# Editing a minibinder against an SRPBCC family protein

The target is an SRPBCC family protein from Nocardia brasiliensis.

Target sequence: MASVRKELVVDADPAEIWDIIRDFADGPTRMAPGFAVRSALAEPGYRVVDFADGSVLRERLVVIEENERRFVYSIVGGSVTPEHNNACMQVFPHGDGQTRFVWTHDVLPDALAEPFGAAMDNGLAVFGRSISTSTL

Starting binder: SEEEEDDKLFKELYKQISDVGIPQHTFFLGLLAFHLREALKKGDPEEFYKVLKKIKKKLRKLKKTATGEQKKGIKKVFKQLKKIEKQFKKKQAQ

Predicted complex (target, then binder):
Amino acid sequence: MASVRKELVVDADPAEIWDIIRDFADGPTRMAPGFAVRSALAEPGYRVVDFADGSVLRERLVVIEENERRFVYSIVGGSVTPEHNNACMQVFPHGDGQTRFVWTHDVLPDALAEPFGAAMDNGLAVFGRSISTSTL
Amino acid sequence: SEEEEDDKLFKELYKQISDVGIPQHTFFLGLLAFHLREALKKGDPEEFYKVLKKIKKKLRKLKKTATGEQKKGIKKVFKQLKKIEKQFKKKQAQ
Repeated sequence: MASVRKELVVDADPAEIWDIIRDFADGPTRMAPGFAVRSALAEPGYRVVDFADGSVLRERLVVIEENERRFVYSIVGGSVTPEHNNACMQVFPHGDGQTRFVWTHDVLPDALAEPFGAAMDNGLAVFGRSISTSTL
Repeated sequence: SEEEEDDKLFKELYKQISDVGIPQHTFFLGLLAFHLREALKKGDPEEFYKVLKKIKKKLRKLKKTATGEQKKGIKKVFKQLKKIEKQFKKKQAQ
């Protein structure tokens, strides 16, 4: 099993970042506008996320932990069906007025680490620009 | 070993896809590269060539709007796909 971990520090309050992340229906398009181009609920506890490049992911909600600002989901289908995936986004304070955003994916087979890591890098680049454009 | 050669070929493919400098399409191409690797491992020529055709089609589409530097990167990806195809043909001949 492979594990990928990415972090981003942004000039926004943790509550503001958490409000985006906890939104299971619209979080992806709010986080990464232009990279994620459509996000919608499917059946209860599932969402479908469409990407600008034509990739599609079907994702199951695992848990939203409000006090910990921890959001866990799993990729279960779409353009790829991992043998195993557990994804976690967590939001932490980082000094005054800043947030440290931590994103992990655990995957099987291990070969998915490269494409998933690349997508996470692009998603974080868009997220950081989106927050900066919103007048940090 | 043959498995080590395959791993080296696909590590280089992922690197060259990333080096093209079109990050918004790296995920799609990366997933196709993953599927190409799985087809090579199974020794399934129908699936291998189906996926290879999809990668080439996407690269040709990206080339239409690519800068000069991006076109250079895309050319390197095509060359790497040629090496992977040669490796697949070598395996099929055994």

Nothing here was measured: every structure and outcome comes from computational prediction.

## Step 1: L31R/F34E

The starting binder is the first template, the best design so far. On its second helix, L31 rests against target V80 and P115, and F34 against target V80, P109, A111 and L112. Does L31R/F34E weaken the predicted interaction?

Result: Yes, greatly. The variant has no reliable placement on the target, probably because charged groups suit this nonpolar patch poorly. Either edit could be responsible, and both are dropped.

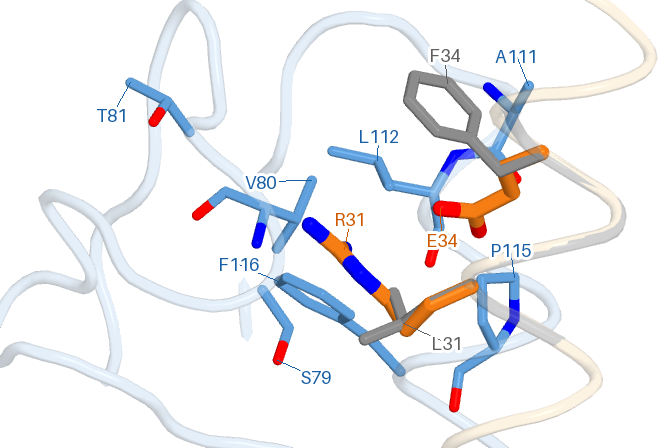
L31R/F34E, overlaid on the template's pose near target V80, L112 and P115, with old side chains gray, new ones orange and target residues blue. Here and below, any dashes link polar atoms that lie close in one sampled model; a bond that most other predictions lack is treated as absent in the text.

## Step 2: F27E/F28L

Also on the second helix, F27 nestles among target F51, S55, L57, P115, F116 and A119. F28 lies against target D53 and makes a backbone hydrogen bond with it. Were the binder to carry F27E/F28L, how would it fare?

Result: Likely far worse than the template, which stays. The model finds no dependable binding position. Putting a carboxylate into the largely hydrophobic pocket of F27 is a plausible cause, though F28L may contribute.

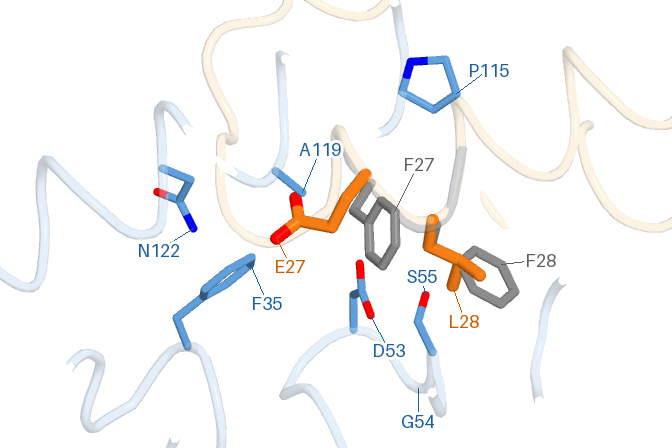
F27E/F28L, overlaid on the template's pose near target F35, D53 and A119.

## Step 3: P23E/Q24F

In the loop before the second helix, P23 grazes target N122, and Q24 grazes target D53 and N122. Would P23E/Q24F likely compromise the binder's hold?

Result: Yes, the predicted hold loosens, and the edits are dropped. E23 forms a salt bridge with target R129, and F24 meets target G34, F35, A52 and V126. These gains do not explain the decline; losing proline's rigidity may cost more than they return.

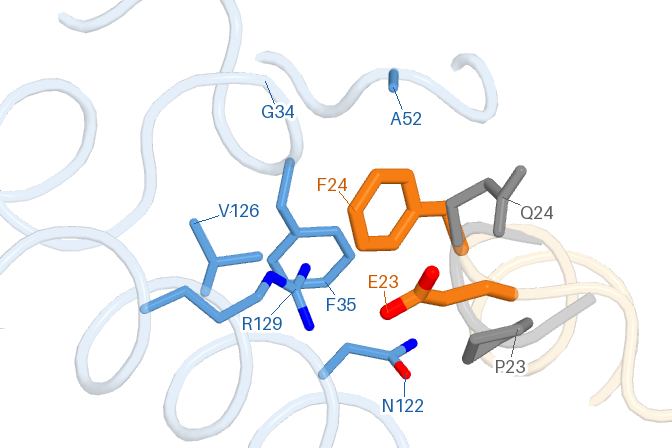
P23E/Q24F with target G34, F35, A52, V126 and R129.

## Step 4: Q24T/K58I

Q24 lightly touches target D53 and N122, while K58, on the third helix, just reaches target D53. If the template acquires Q24T/K58I, which way would predicted binding move?

Result: Sharply downward, so the template stands. No convincing complex emerges. Such faint contacts hardly explain this, although removing a positive charge near an aspartate could matter.

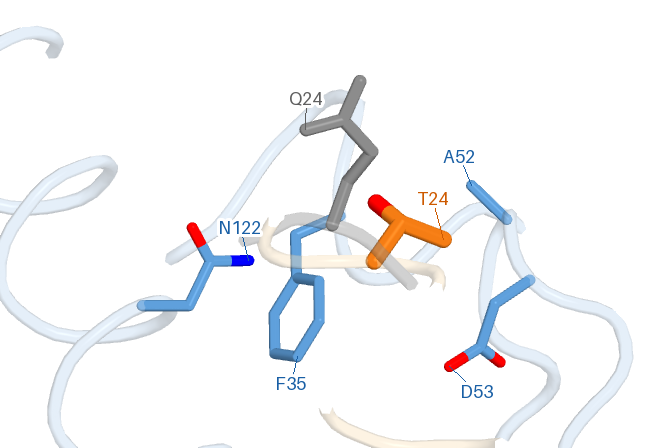
Q24T, overlaid on the template's pose near target F35, A52, D53 and N122.

## Step 5: F28Y/L31Y

Binder F28 sits against target D53, and L31 against target V80 and P115. Does F28Y/L31Y strengthen or weaken the modelled complex?

Result: It weakens it severely, and the pair is discarded. The binder's placement becomes uncertain. Tyrosine may be too bulky for the space leucine fills, but this step cannot separate the edits.

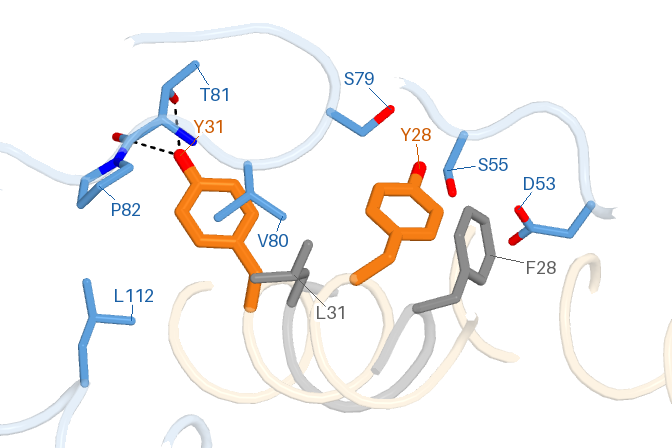
F28Y/L31Y with target D53, S55, S79 and V80.

## Step 6: E38M

E38, farther along the second helix, has no consistent target contact. Hypothetically, would E38M make binding worse or better?

Result: Neither, by prediction, and the template is unchanged. M38 brushes target P109 and A111, apparently too lightly to matter. Binder P23 gains a backbone hydrogen bond to target N122, while L31 loses its packing against target P115.

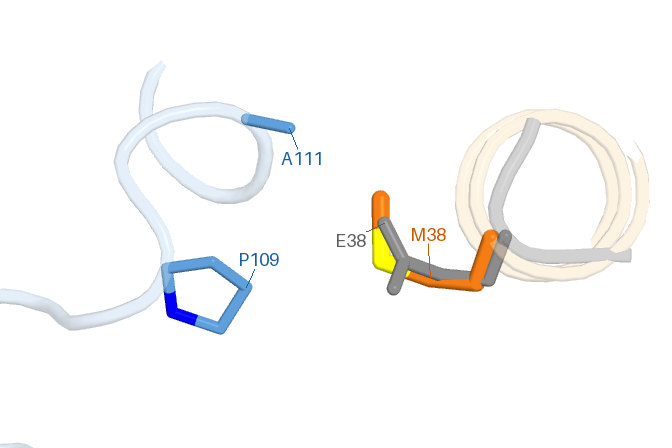
E38M with target P109 and A111.

## Step 7: S18K/R37Q

S18, on the first helix, makes no lasting contact with the target. R37, on the second, leans on target A111. Does S18K/R37Q weaken the predicted interaction?

Result: No, it tightens greatly, and this variant becomes the template. K18 has no lasting contact either, and Q37 only skims target A111. The contacts do not explain the gain, and neither edit can be credited alone.

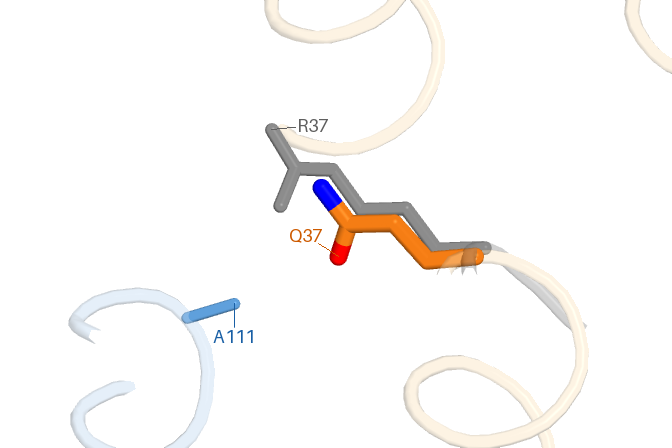
R37Q with target A111.

## Step 8: Q24N/F28Y

In the starting binder, Q24 only grazes target D53 and N122, and F28 packs against target D53 with a backbone hydrogen bond. Were the template to carry Q24N/F28Y, how would it fare?

Result: Likely better, and both edits are carried forward. N24 hydrogen-bonds to target N122 and the backbone of G34, and rests on target F35. Y28 keeps the D53 contacts and adds a backbone hydrogen bond with target S55.

Elsewhere, binder K18 forms a salt bridge with target D121 and P23 a backbone hydrogen bond with target N122, while T26 loses its packing on target A118. The richer polar network probably anchors the loop. Since F28Y is tolerated here, L31Y looks the likelier culprit in step 5.

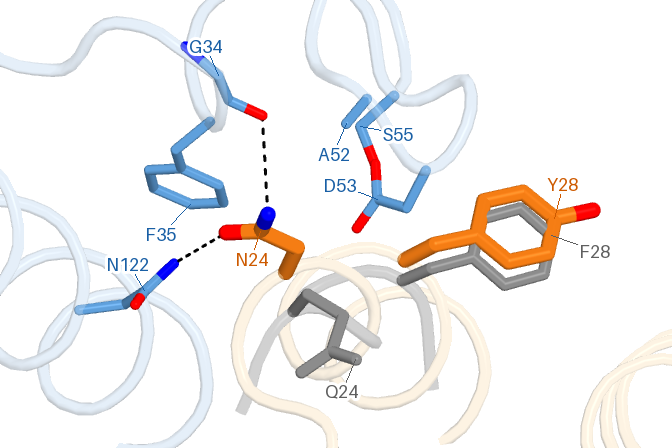
Q24N/F28Y with target G34, F35, D53, S55 and N122.

## Step 9: Y14R/P23T

Y14, on the first helix, lies across target E114 and P115. P23 packs against target N122 and shares a backbone hydrogen bond with it. Would Y14R/P23T likely compromise the hold?

Result: Yes, the predicted loss is large, and the edits are dropped. R14 forms a salt bridge with target E114 but leaves P115, and T23 keeps only the hydrogen bond. Binder K18 loses its salt bridge, and N24 its packing on target F35 and its bond to N122. Both rings may help position their neighbours.

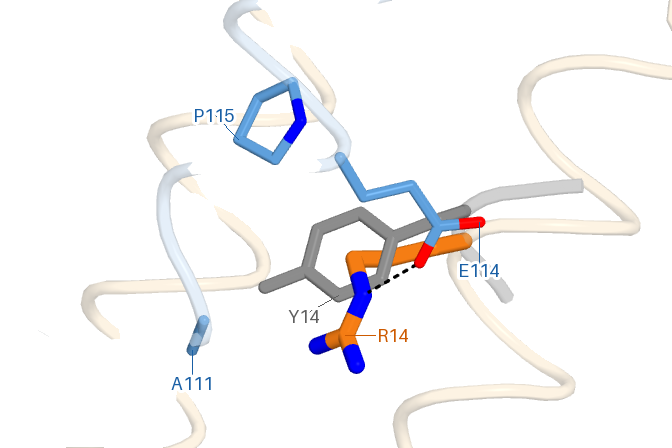
Y14R with target A111, E114 and P115.

## Step 10: F27Y/F34W

Binder F27 fills the pocket lined by target F51, L57, F116 and A119, and F34 covers target V80, P109, A111 and L112. If the template acquires F27Y/F34W, which way would predicted binding move?

Result: Steeply downward, and neither edit is kept. The model cannot settle the binder on the target. Aromatic character alone seems insufficient: a buried hydroxyl, a larger ring or both may spoil the fit.

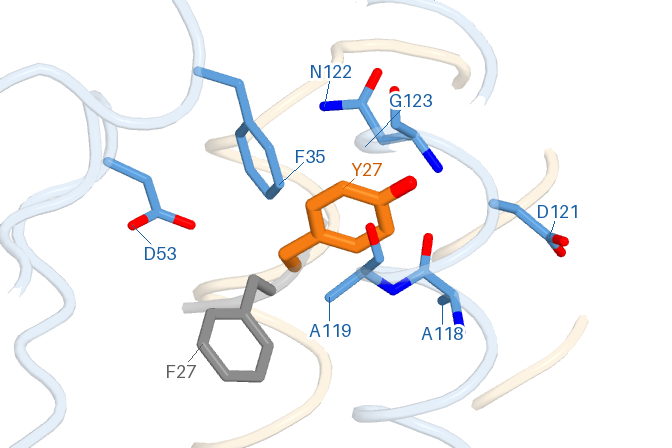
F27Y, overlaid on the template's pose near target F35, D53, A119 and N122.

## Step 11: K11R/E38R

K11, on the first helix, brushes target E114, and E38 now brushes target P109. Does K11R/E38R strengthen or weaken the modelled complex?

Result: It weakens it, so the template stays. Neither arginine keeps a steady target contact. Such small losses explain little, though reversing the charge at position 38 might disturb the binder itself.

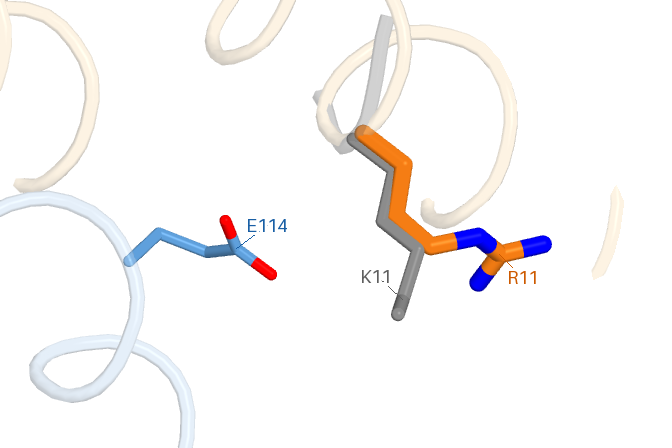
K11R with target E114.

## Step 12: Y14S/Y28F

Binder Y14 covers target E114 and P115, and Y28 has backbone hydrogen bonds with target D53 and S55. Hypothetically, would Y14S/Y28F make binding worse or better?

Result: Much worse in the prediction, and the pair is discarded. S14 reaches only target E114, and F28 lacks the S55 bond. Binder N24 also slips off target F35, and H25 off target D53. As in step 9, replacing Y14 uncovers target P115, which suggests that this packing matters, although neither step isolates it.

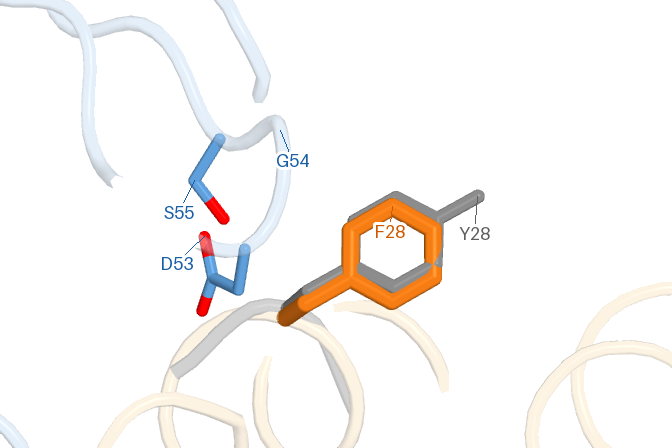
Y28F with target D53, G54 and S55.

## Step 13: Y28D

Besides its backbone hydrogen bonds with target D53 and S55, binder Y28 packs against D53. Does Y28D weaken the predicted interaction?

Result: No, it tightens, and Y28D joins the template. D28 keeps the D53 bond and packs against both target residues. Binder K58 now hydrogen-bonds to the backbone of target D53, L31 reaches target F116, and H25 shifts from target D53 to A52. F27 gives up target S55 and P115.

An aspartate beside an aspartate would ordinarily seem unfavorable. Perhaps the smaller side chain lets its neighbours settle, while K58 offsets the charge.

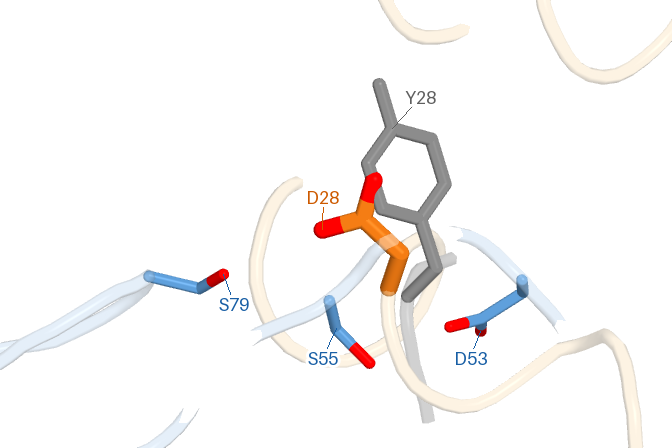
Y28D with target D53, S55 and S79.

## Step 14: L31Q/E38L

Binder L31 now sits among target V80, P115 and F116, while E38 skims target P109. Were the template to carry L31Q/E38L, how would it fare?

Result: Likely far worse, so it stays as it is. No trustworthy complex is found. Position 38 tolerated nonpolar methionine, so suspicion falls mainly on placing a polar amide in the hydrophobic site of L31.

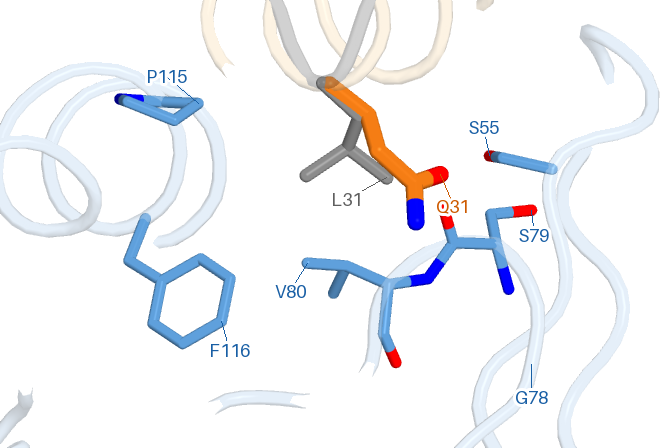
L31Q, overlaid on the template's pose near target V80, P115 and F116.

## Step 15: L31V

Binder L31 bridges target V80 on one side and P115 and F116 on the other. Would L31V likely compromise the hold?

Result: Yes, the predicted hold weakens greatly, and leucine stays. V31 touches target S79 and V80 but misses P115 and F116. Binder F27 trades target F35 and F51 for S55 and P115, and H25 returns from target A52 to D53. This lone edit suggests that the site needs leucine's reach and shape as well as its hydrophobicity.

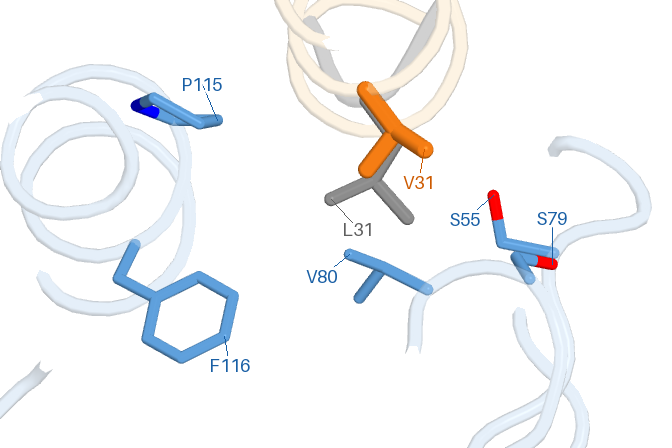
L31V with target S79, V80, P115 and F116.

## Step 16: G30V/Q37M

On the second helix, G30 just meets target P115, and Q37 just meets target A111. If the template acquires G30V/Q37M, which way would predicted binding move?

Result: Downward, and both edits are dropped. V30 presses against target E114 and P115, and M37 against target A111. However, binder L31 loses target F116, and K18 switches its salt bridge from target D121 to E114. The added bulk may prop the helix away from a better fit.

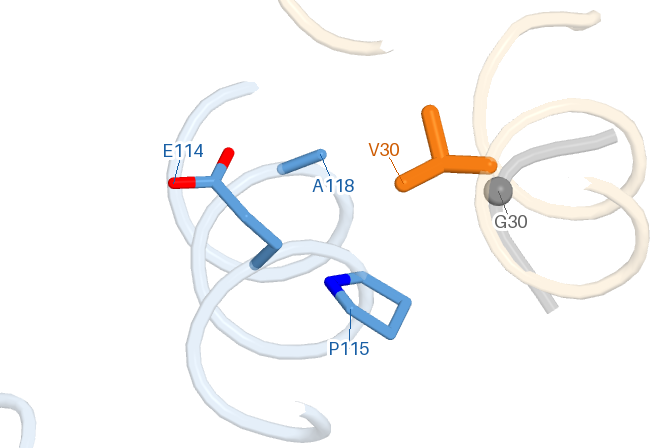
G30V with target E114, P115 and A118.

## Step 17: P23E/H35K

Binder P23 rests on target N122. H35, on the second helix, hydrogen-bonds to the backbone of target S79 and lies against V80. Does P23E/H35K strengthen or weaken the modelled complex?

Result: It weakens it, leaving the template in place. E23 keeps the N122 contacts, reaches target V126 and again pairs with target R129, while binder K18 gains packing on target A118. K35 keeps the hydrogen bond but loses target V80. As in step 3, the salt bridge seems unable to offset what is lost, here the proline and histidine rings.

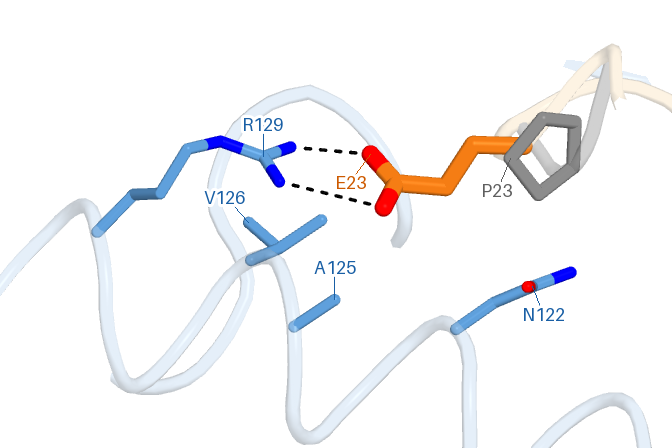
P23E with target N122, V126 and R129.

## Step 18: K11R/E38M

Binder K11 and E38 make only glancing contact, with target E114 and P109 respectively. Hypothetically, would K11R/E38M make binding worse or better?

Result: Neither; predicted binding is about the same, and the template is retained. R11 still grazes target E114, and M38 grazes target P109 and A111. This hints that E38R caused the decline in step 11, although the template has changed since.

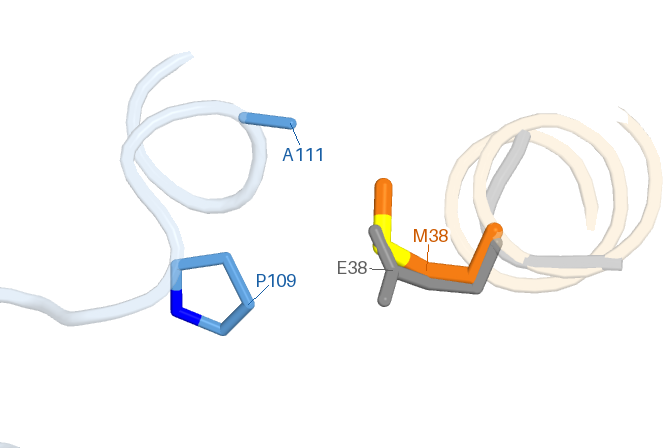
E38M with target P109 and A111.

## The resulting design

The best design is the template from step 13, carrying S18K/Q24N/F28D/R37Q. Its interface is modelled with confidence, and it is predicted to bind far better than the starting binder.

Final binder: SEEEEDDKLFKELYKQIKDVGIPNHTFDLGLLAFHLQEALKKGDPEEFYKVLKKIKKKLRKLKKTATGEQKKGIKKVFKQLKKIEKQFKKKQAQ

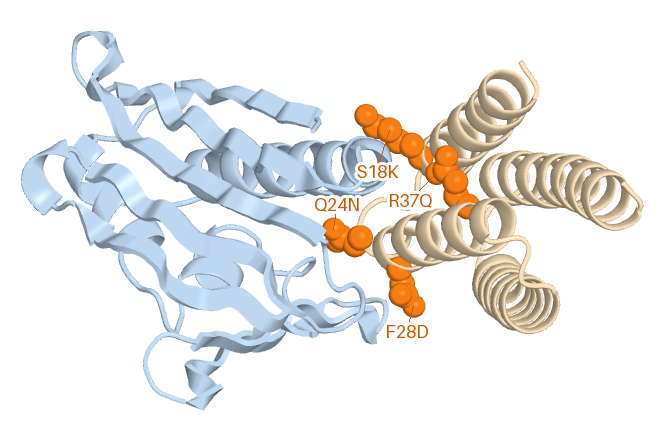
The whole final complex, with the target pale blue, the binder pale orange and the side chains that differ from the start as orange spheres.

## What this target wants

The predictions favor a closely fitted hydrophobic core on the binder's second helix. F27 occupies the pocket of target F35, F51, L57, F116 and A119. L31 spans target V80, P115 and F116, and F34 covers target V80, P109, A111 and L112. Every variant altering these binder positions is predicted to be far worse, though only L31V was tested alone. Binder Y14 and H35 extend the core with rings against target P115 and V80.

Around that core, the predictions favor short polar side chains and backbone hydrogen bonds. Binder P23 and N24 engage target N122, with N24 also reaching target G34 and F35. Binder D28 and K58 engage target D53, and aspartate outperforms tyrosine at position 28. K18 pairs with target D121, although its original gain came together with R37Q and without that contact.

The predictions argue against adding charge or polarity to the core, resizing its side chains, or adding bulk at binder positions 30 and 37 together. They also argue against trading P23 or Y14 for a salt bridge, though those edits were always paired with others. Arginine at 11 and methionine at 38 appear to add nothing. Extra contacts at the rim deserve caution, since several variants gain them and are still predicted to bind less well.